# Mutations in a nanobody designed against a VapC45 PIN-like domain protein

The starting design is a 113-residue nanobody (VHH) with no well-defined position on its target, a VapC45 PIN-like domain-containing protein. The target sequence used here may represent a single domain of that protein.

Target sequence: MIIGFDYWQVLSHYPDEISTLEAALFQDHETHFISAVGNSRRGSVTAEVLKIIPEFDPENVHEVVFKHARESPELKLAKCKELGITMFFDDRTDVVDLLNQNGVLAFRVPRKKRGQSDIDAERK

Starting nanobody: DVQLVESGGGLVQPGGSLRLSCAASESTSSTNGMAWYRQGPGEQRELVAVIYKKYPPKYADSVKGRFTISRDNAKNMVYLLMSNLRPEDTAVYYCNRGRNGPWGQGTQVTVSS

All structures, and the effect of every mutation, come from computational prediction and are not measurements. Residues are numbered sequentially along each chain, without an antibody numbering scheme. Mutations are always in the nanobody, and each mutant is made from, and compared with, the best design so far, called the parent.

## Val50→Leu, Tyr52→Glu and Gly98→Leu

Combining Val50→Leu and Tyr52→Glu in CDR2 with Gly98→Leu in CDR3 lowers computed binding. The mutant gains aliphatic bulk and trades an aromatic ring for a negative charge. Neither it nor the starting design is placed reliably, so contacts cannot explain the difference. The starting design remains the parent.

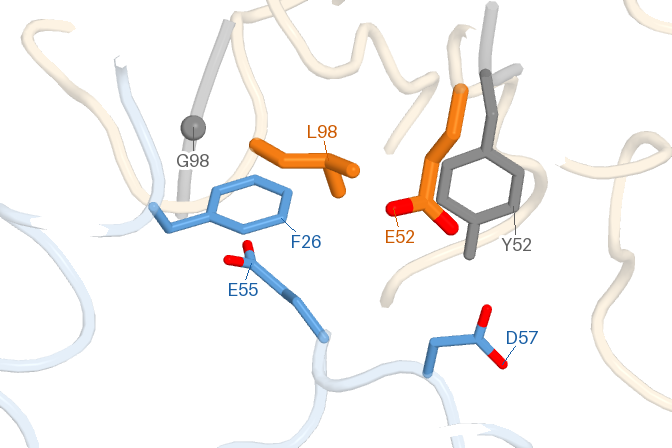
Tyr52→Glu and Gly98→Leu with the parent overlaid on the mutant, showing old side chains in gray, new ones in orange and target Phe26, Glu55 and Asp57 in blue. Here and below, any dashes link polar atoms that lie close in one sampled model; a bond that most other predictions lack is treated as absent in the text.

## Gly33→Leu

With Gly33→Leu in CDR1, computed binding goes up sharply. The nanobody now adopts a defined pose in which Leu33 rests against target Phe26. Glycine has no side chain to offer this ring, whereas leucine supplies a nonpolar surface and restricts the backbone; either effect could help seat the loop. This mutant becomes the parent.

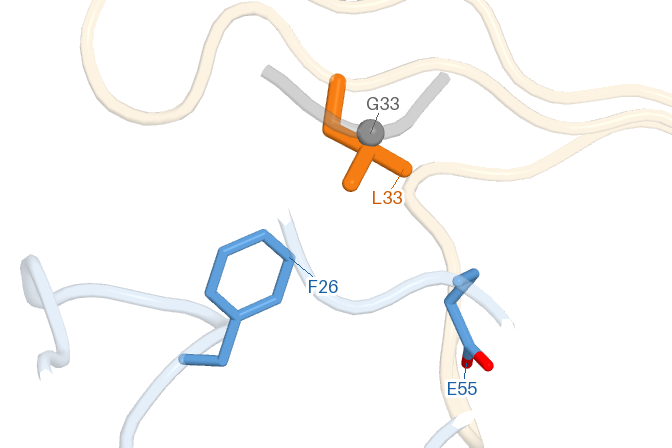
Gly33→Leu beside target Phe26 and Glu55, with the parent overlaid on the mutant.

## Tyr52→Asn and Gly101→Ser

The pair Tyr52→Asn in CDR2 and Gly101→Ser in CDR3 is predicted to be severely damaging. In the parent, Tyr52 lies against target Asp57 and Pro58, while Gly101 only grazes target Gln27. The mutant has no settled pose. Aromatic rings pack well on proline, making loss of the tyrosine a plausible cause, although the two mutations are not separated.

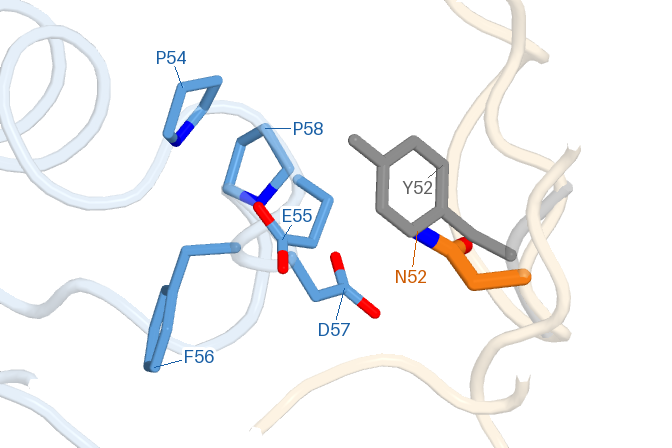
Tyr52→Asn superimposed on the parent's pose, near target Pro54, Asp57 and Pro58.

## Tyr52→Phe

Tyr52→Phe, which removes only a hydroxyl, sends computed binding steeply down. The ring still meets target Asp57 and Pro58 and also reaches Glu55, while nanobody Lys54 gains a contact with target Glu59. These contacts do not account for the loss, but the result suggests that a ring alone is insufficient. Tyrosine is retained.

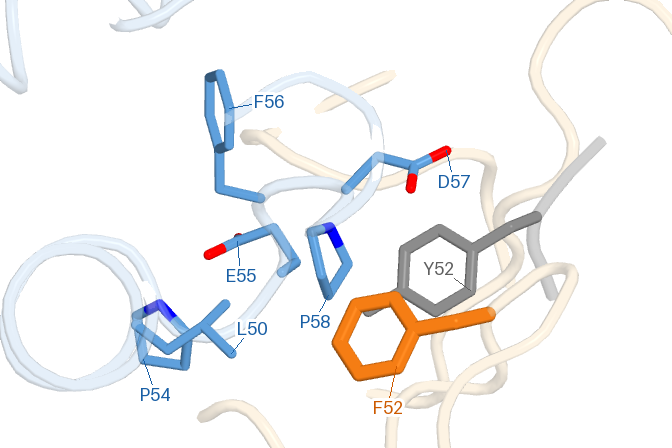
Tyr52→Phe among target Leu50, Pro54, Glu55, Asp57 and Pro58.

## Ser30→Gly

Ser30→Gly in CDR1 is predicted to be tolerated, with essentially no change in binding. Neither residue makes a lasting contact with the target, which probably explains the indifference. Elsewhere, nanobody Arg99 picks up packing against target Glu55 without evident benefit. The mutation is not carried forward.

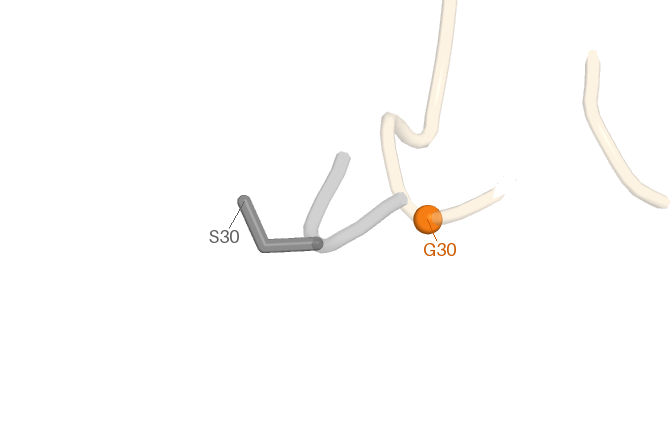
Ser30→Gly, with no target residue close enough to be drawn.

## Arg97→Leu

After Arg97→Leu in CDR3, computed binding stays about level. Arg97 donates a hydrogen bond to the backbone of target Gln27, and leucine offers no persistent contact in its place. Meanwhile, nanobody Asn32 and Leu33 gain packing on target Asp57, as does Arg99 on target Glu55. The hydrogen bond may be dispensable, or these gains may offset it. The parent is unchanged.

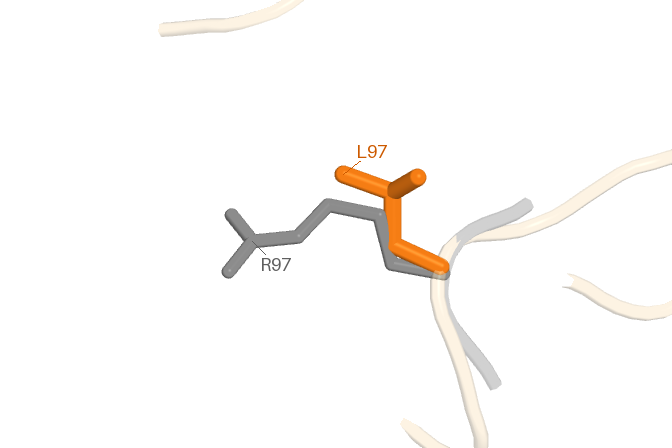
Arg97→Leu, with no target residue within drawing range.

## Arg99→Tyr

Computed binding falls sharply with Arg99→Tyr in CDR3. The parent's arginine forms a salt bridge with target Glu22, packs against target Glu22, Ala23, Phe26 and Phe56, and makes a backbone hydrogen bond to target Glu55. With tyrosine, the nanobody can no longer be placed reliably. A rigid, neutral ring probably cannot replace a flexible chain that crosses nonpolar surface and ends in a positive charge. Arg99 stays.

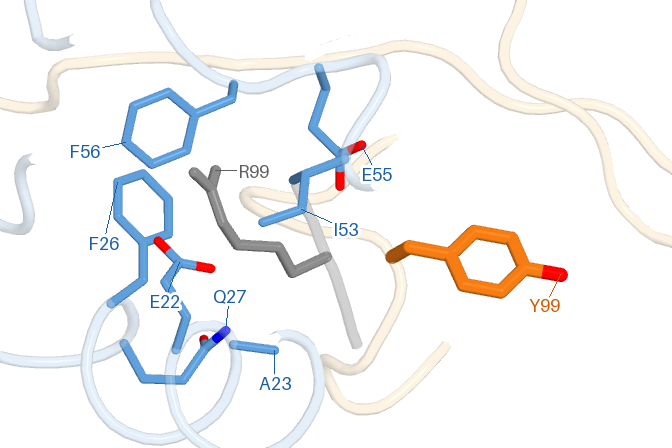
Arg99→Tyr superimposed on the parent's pose, near target Glu22, Ala23, Phe26 and Phe56.

## Leu33→Phe, Tyr52→Ile and Arg99→Tyr

Together, Leu33→Phe, Tyr52→Ile and Arg99→Tyr are predicted to be highly damaging. They alter the residues contacting target Phe26, Pro58 and Glu22, respectively, and no defined pose remains. Because Arg99→Tyr already causes a large loss by itself, this mutant says little about phenylalanine at position 33 or isoleucine at position 52.

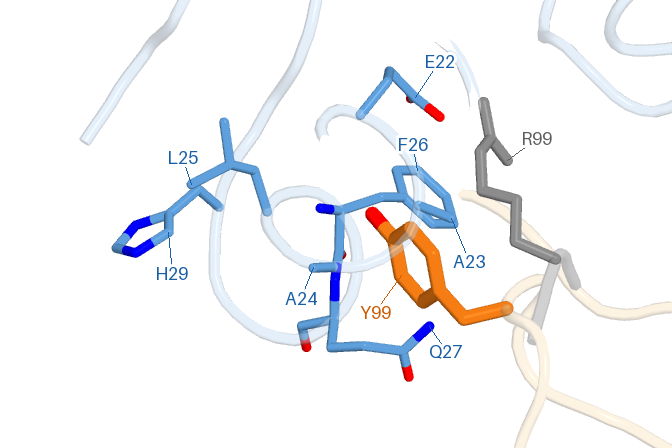
Arg99→Tyr in the triple mutant, superimposed on the parent's pose near target Glu22, Ala23, Phe26 and Gln27.

## Tyr52→Arg

The single mutation Tyr52→Arg produces a large drop in computed binding. The parent's packing on target Asp57 and Pro58 gives way to an uncertain placement. Arginine might seem suited to a target loop carrying Glu55, Asp57 and Glu59, but complementary charge apparently cannot make up for the shape and chemistry of tyrosine.

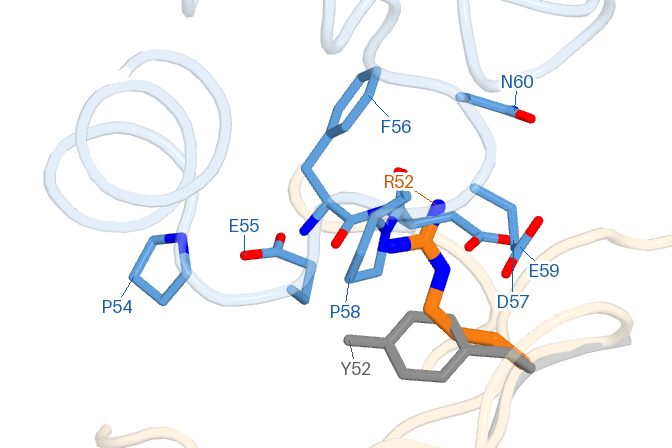
Tyr52→Arg superimposed on the parent's pose, near target Glu55, Asp57, Pro58 and Glu59.

## Arg99→Ile

Arg99→Ile is predicted to be strongly damaging. The mutant lacks a dependable pose. Isoleucine is hydrophobic and could in principle suit target Phe26 and Phe56, but it is short, branched and unable to form the salt bridge with target Glu22. As with tyrosine at this position, the missing charge is a likely contributor.

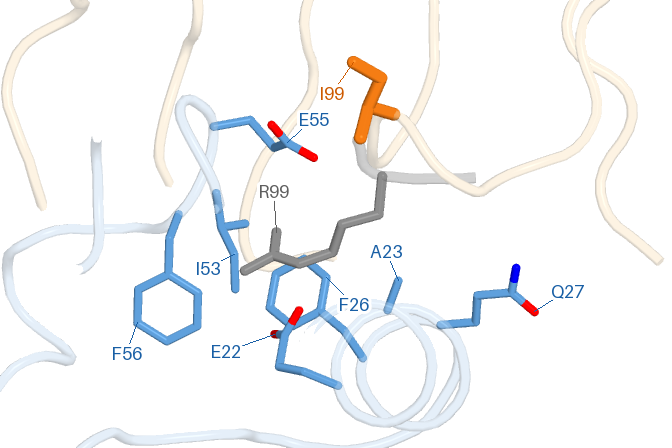
Arg99→Ile with target Glu22, Ala23, Phe26, Glu55 and Phe56.

## Tyr52→Arg and Tyr55→Leu

When Tyr52→Arg is paired with Tyr55→Leu, computed binding goes far down. The parent's two CDR2 tyrosines both touch target Pro58, with Tyr52 also meeting target Asp57 and Tyr55 meeting target Glu59. The mutant finds no clear position. Tyr52→Arg alone suffices for such a loss, so the cost of Tyr55→Leu is unresolved.

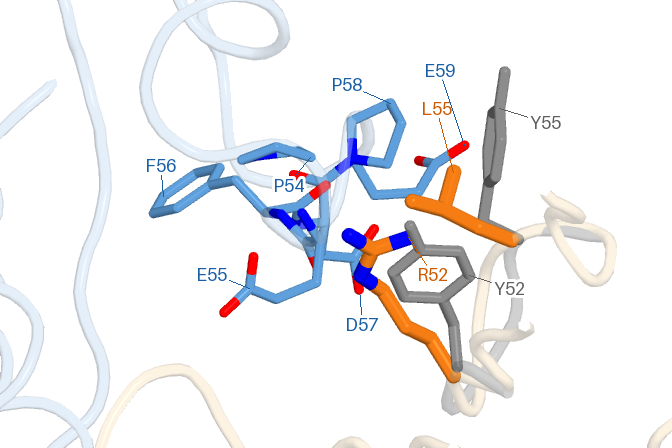
Tyr52→Arg and Tyr55→Leu superimposed on the parent's pose, near target Asp57, Pro58 and Glu59.

## Val50→Tyr, Arg97→Leu and Gly101→Arg

The combination of Val50→Tyr, Arg97→Leu and Gly101→Arg is predicted to be damaging. The nanobody moves to a different pose. Whereas Val50 touches target Glu55, Tyr50 packs against target Phe26 and Glu30 and hydrogen-bonds to target Glu30 and Asn60. Leu97 merely brushes target Gln27 in place of the earlier hydrogen bond, and position 101 loses its faint contact with that residue. Since Arg97→Leu is tolerated alone, added bulk at position 50 or 101 may be what displaces the nanobody. None of the three is kept.

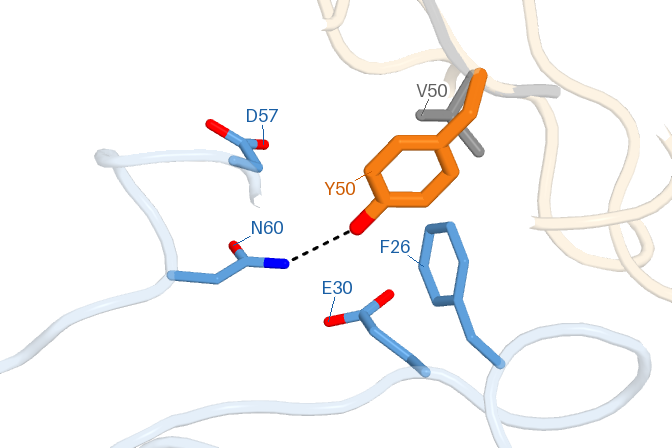
Val50→Tyr near target Phe26, Glu30, Asp57 and Asn60, with the parent overlaid on the mutant.

## Tyr52→His

Tyr52→His greatly reduces computed binding. The parent's contacts with target Asp57 and Pro58 are replaced by no reliable arrangement. Histidine is aromatic and can form hydrogen bonds, but its ring is smaller and its polar atoms lie closer to the backbone. Taken with the phenylalanine mutant, this suggests that the site needs both the ring and the distal hydroxyl of tyrosine.

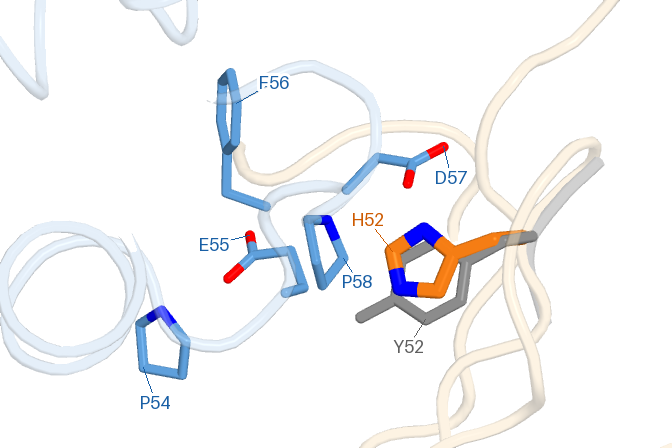
Tyr52→His superimposed on the parent's pose, near target Pro54, Asp57 and Pro58.

## Lys58→Ile and Asn100→Gln

Lys58→Ile in CDR2 with Asn100→Gln in CDR3 is predicted to be advantageous. Lys58 hydrogen-bonds to the backbone of target Pro54; isoleucine gives up that bond and instead lies against target Leu50 and Pro54, a nonpolar pair suited to a branched hydrocarbon. Asn100 has no stable partner, while glutamine, one methylene longer, reaches target Phe26. Nanobody Asn32 and Arg99 also gain packing on target Asp57 and Glu55, respectively. Either mutation could account for the improvement, and both pass into the new parent.

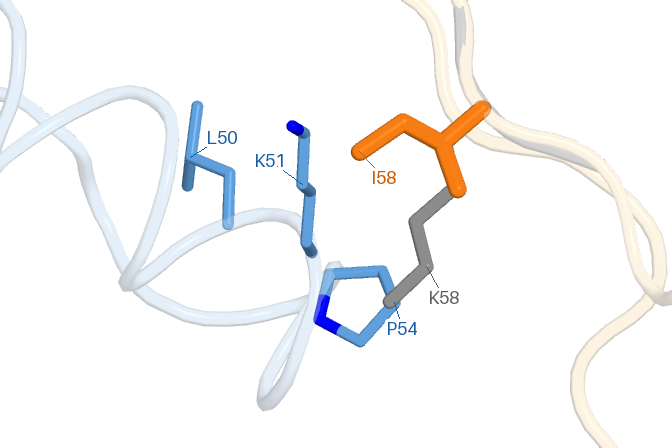
Lys58→Ile near target Leu50, Lys51 and Pro54, with the parent overlaid on the mutant.

## Thr31→Ile

Thr31→Ile in CDR1 leaves computed binding essentially unchanged. Neither threonine nor isoleucine engages the target consistently, so the extra nonpolar surface apparently has nothing to cover. Both are β-branched and probably impose similar constraints on the loop. This mutant does not replace the parent.

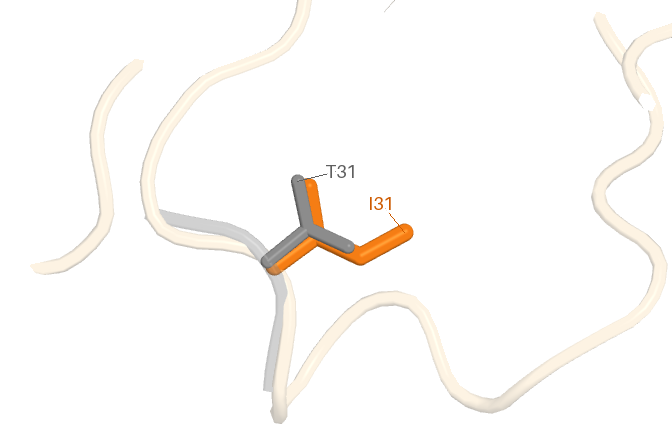
Thr31→Ile, with no target residue near enough to appear.

## Thr31→Ile, Asn32→Ser and Gly101→Pro

With Thr31→Ile, Asn32→Ser and Gly101→Pro together, computed binding goes up. The smaller Ser32 preserves the asparagine's hydrogen bond to target Asp57 and its packing on target Glu59, although it no longer packs on Asp57. Nanobody Lys53 gains a salt bridge with target Glu59. Positions 31 and 101 have no sustained target contact before or after.

Serine may let the acidic target loop settle closer to CDR2, and proline may stiffen CDR3, but neither effect is isolated. Thr31→Ile, neutral alone, is the least likely source of the gain. All three are carried forward.

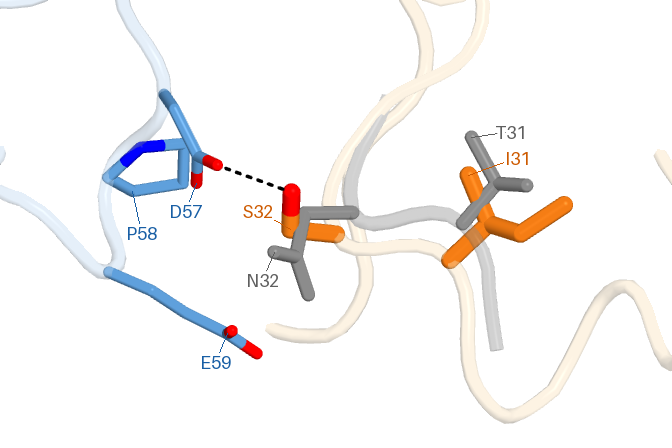
Asn32→Ser and Thr31→Ile with target Asp57, Pro58 and Glu59.

## Tyr55→Ile and Ile58→Lys

Tyr55→Ile combined with the reversion Ile58→Lys is predicted to be very damaging. In the parent, Tyr55 covers target Thr46, Leu50 and Pro58, and Ile58 covers target Leu50 and Pro54. The mutant's placement is indeterminate. Removing the ring and restoring a charge probably spoils the fit to this largely nonpolar patch, though the share of each mutation is unknown.

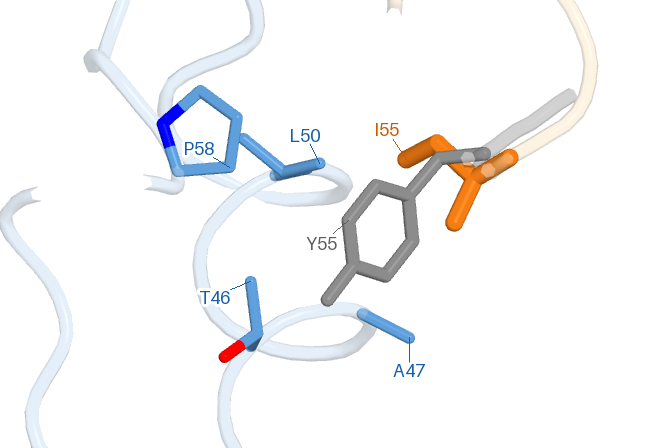
Tyr55→Ile superimposed on the parent's pose, near target Thr46, Ala47, Leu50 and Pro58.

## Tyr52→Phe, Gly98→Ser and Arg99→Asn

Introducing Tyr52→Phe, Gly98→Ser and Arg99→Asn brings computed binding sharply down, and no clear pose survives. In this parent, Tyr52 packs on target Leu50 and Pro58 and hydrogen-bonds to the backbone of target Pro54, suggesting a role for the hydroxyl that phenylalanine lacks. Asparagine cannot reproduce the Arg99 salt bridge to target Glu22, and Gly98 only skims target Phe26 and Glu55. Earlier single mutants point to positions 52 and 99, leaving the effect of serine uncertain.

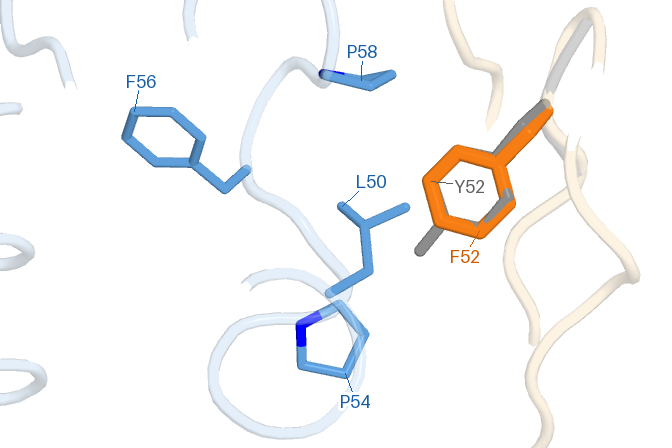
Tyr52→Phe superimposed on the parent's pose, near target Leu50, Pro54, Phe56 and Pro58.

## Arg99→Leu

Arg99→Leu carries a heavy cost in computed binding. The nanobody still has a defined pose, and leucine keeps the contact with target Glu55, but the salt bridge to target Glu22 and the packing on target Phe26 disappear. This supports the inference that position 99 needs both reach and positive charge. The parent is retained.

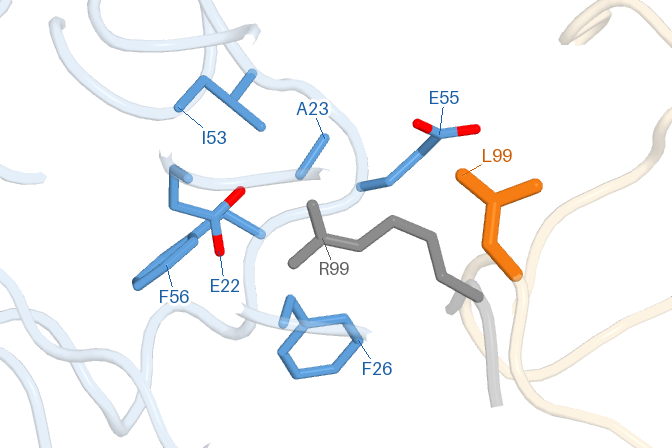
Arg99→Leu with target Glu22, Ala23, Phe26, Glu55 and Phe56.

## The final design and what the target favors

The best design carries Thr31→Ile, Asn32→Ser, Gly33→Leu, Lys58→Ile, Asn100→Gln and Gly101→Pro. Its computed binding is far above that of the starting design, and its interface is predicted with confidence.

Final nanobody: DVQLVESGGGLVQPGGSLRLSCAASESTSSISLMAWYRQGPGEQRELVAVIYKKYPPIYADSVKGRFTISRDNAKNMVYLLMSNLRPEDTAVYYCNRGRQPPWGQGTQVTVSS

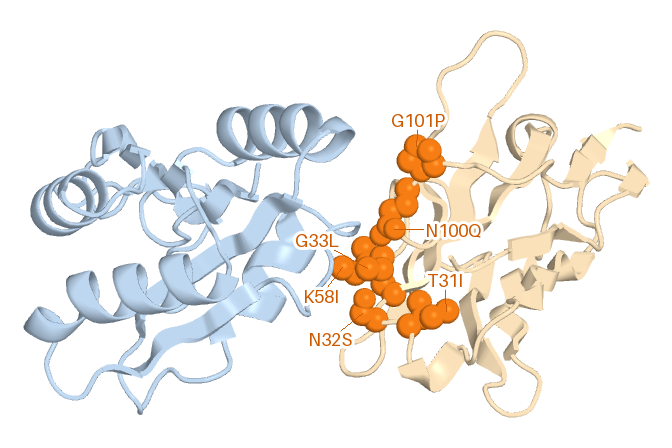
The final complex, with the target in pale blue, the nanobody in pale orange and side chains that differ from the start as orange spheres.

The predictions favor a binder that covers the target's helical residues Phe26 and Leu50 and its loop prolines, Pro54 and Pro58, while supplying polar partners to the surrounding acidic residues. The clearest preferences are for nanobody Tyr52, whose ring packs on target Leu50 and Pro58 alongside a hydrogen bond to the Pro54 backbone, and Arg99, which crosses target Phe26 and pairs with Glu22. Leucine is strongly favored over glycine at position 33. Its neighbors shift from target Phe26 to Glu55 and Asp57 in the final design, so its value may lie in filling space or shaping the loop.

Other preferences rest on combined mutations or contacts alone. Nanobody Tyr55 and Ile58 provide aromatic and aliphatic cover around target Leu50, Leu47 and Val50 meet target Pro54, and Gln100 reaches target Phe26. Among the polar contacts, the small Ser32 hydrogen-bonds to target Asp57, framework Tyr37 does the same to target Glu55, and Lys53 pairs with target Glu59.

The predictions disfavor every tested replacement of nanobody Tyr52, including the conservative phenylalanine and the charge-complementary arginine, and every uncharged residue tried at position 99. They also disfavor the combinations that remove Tyr55 or enlarge Val50. The single mutations tried at nanobody positions 30, 31 and 97 are tolerated but bring no predicted gain.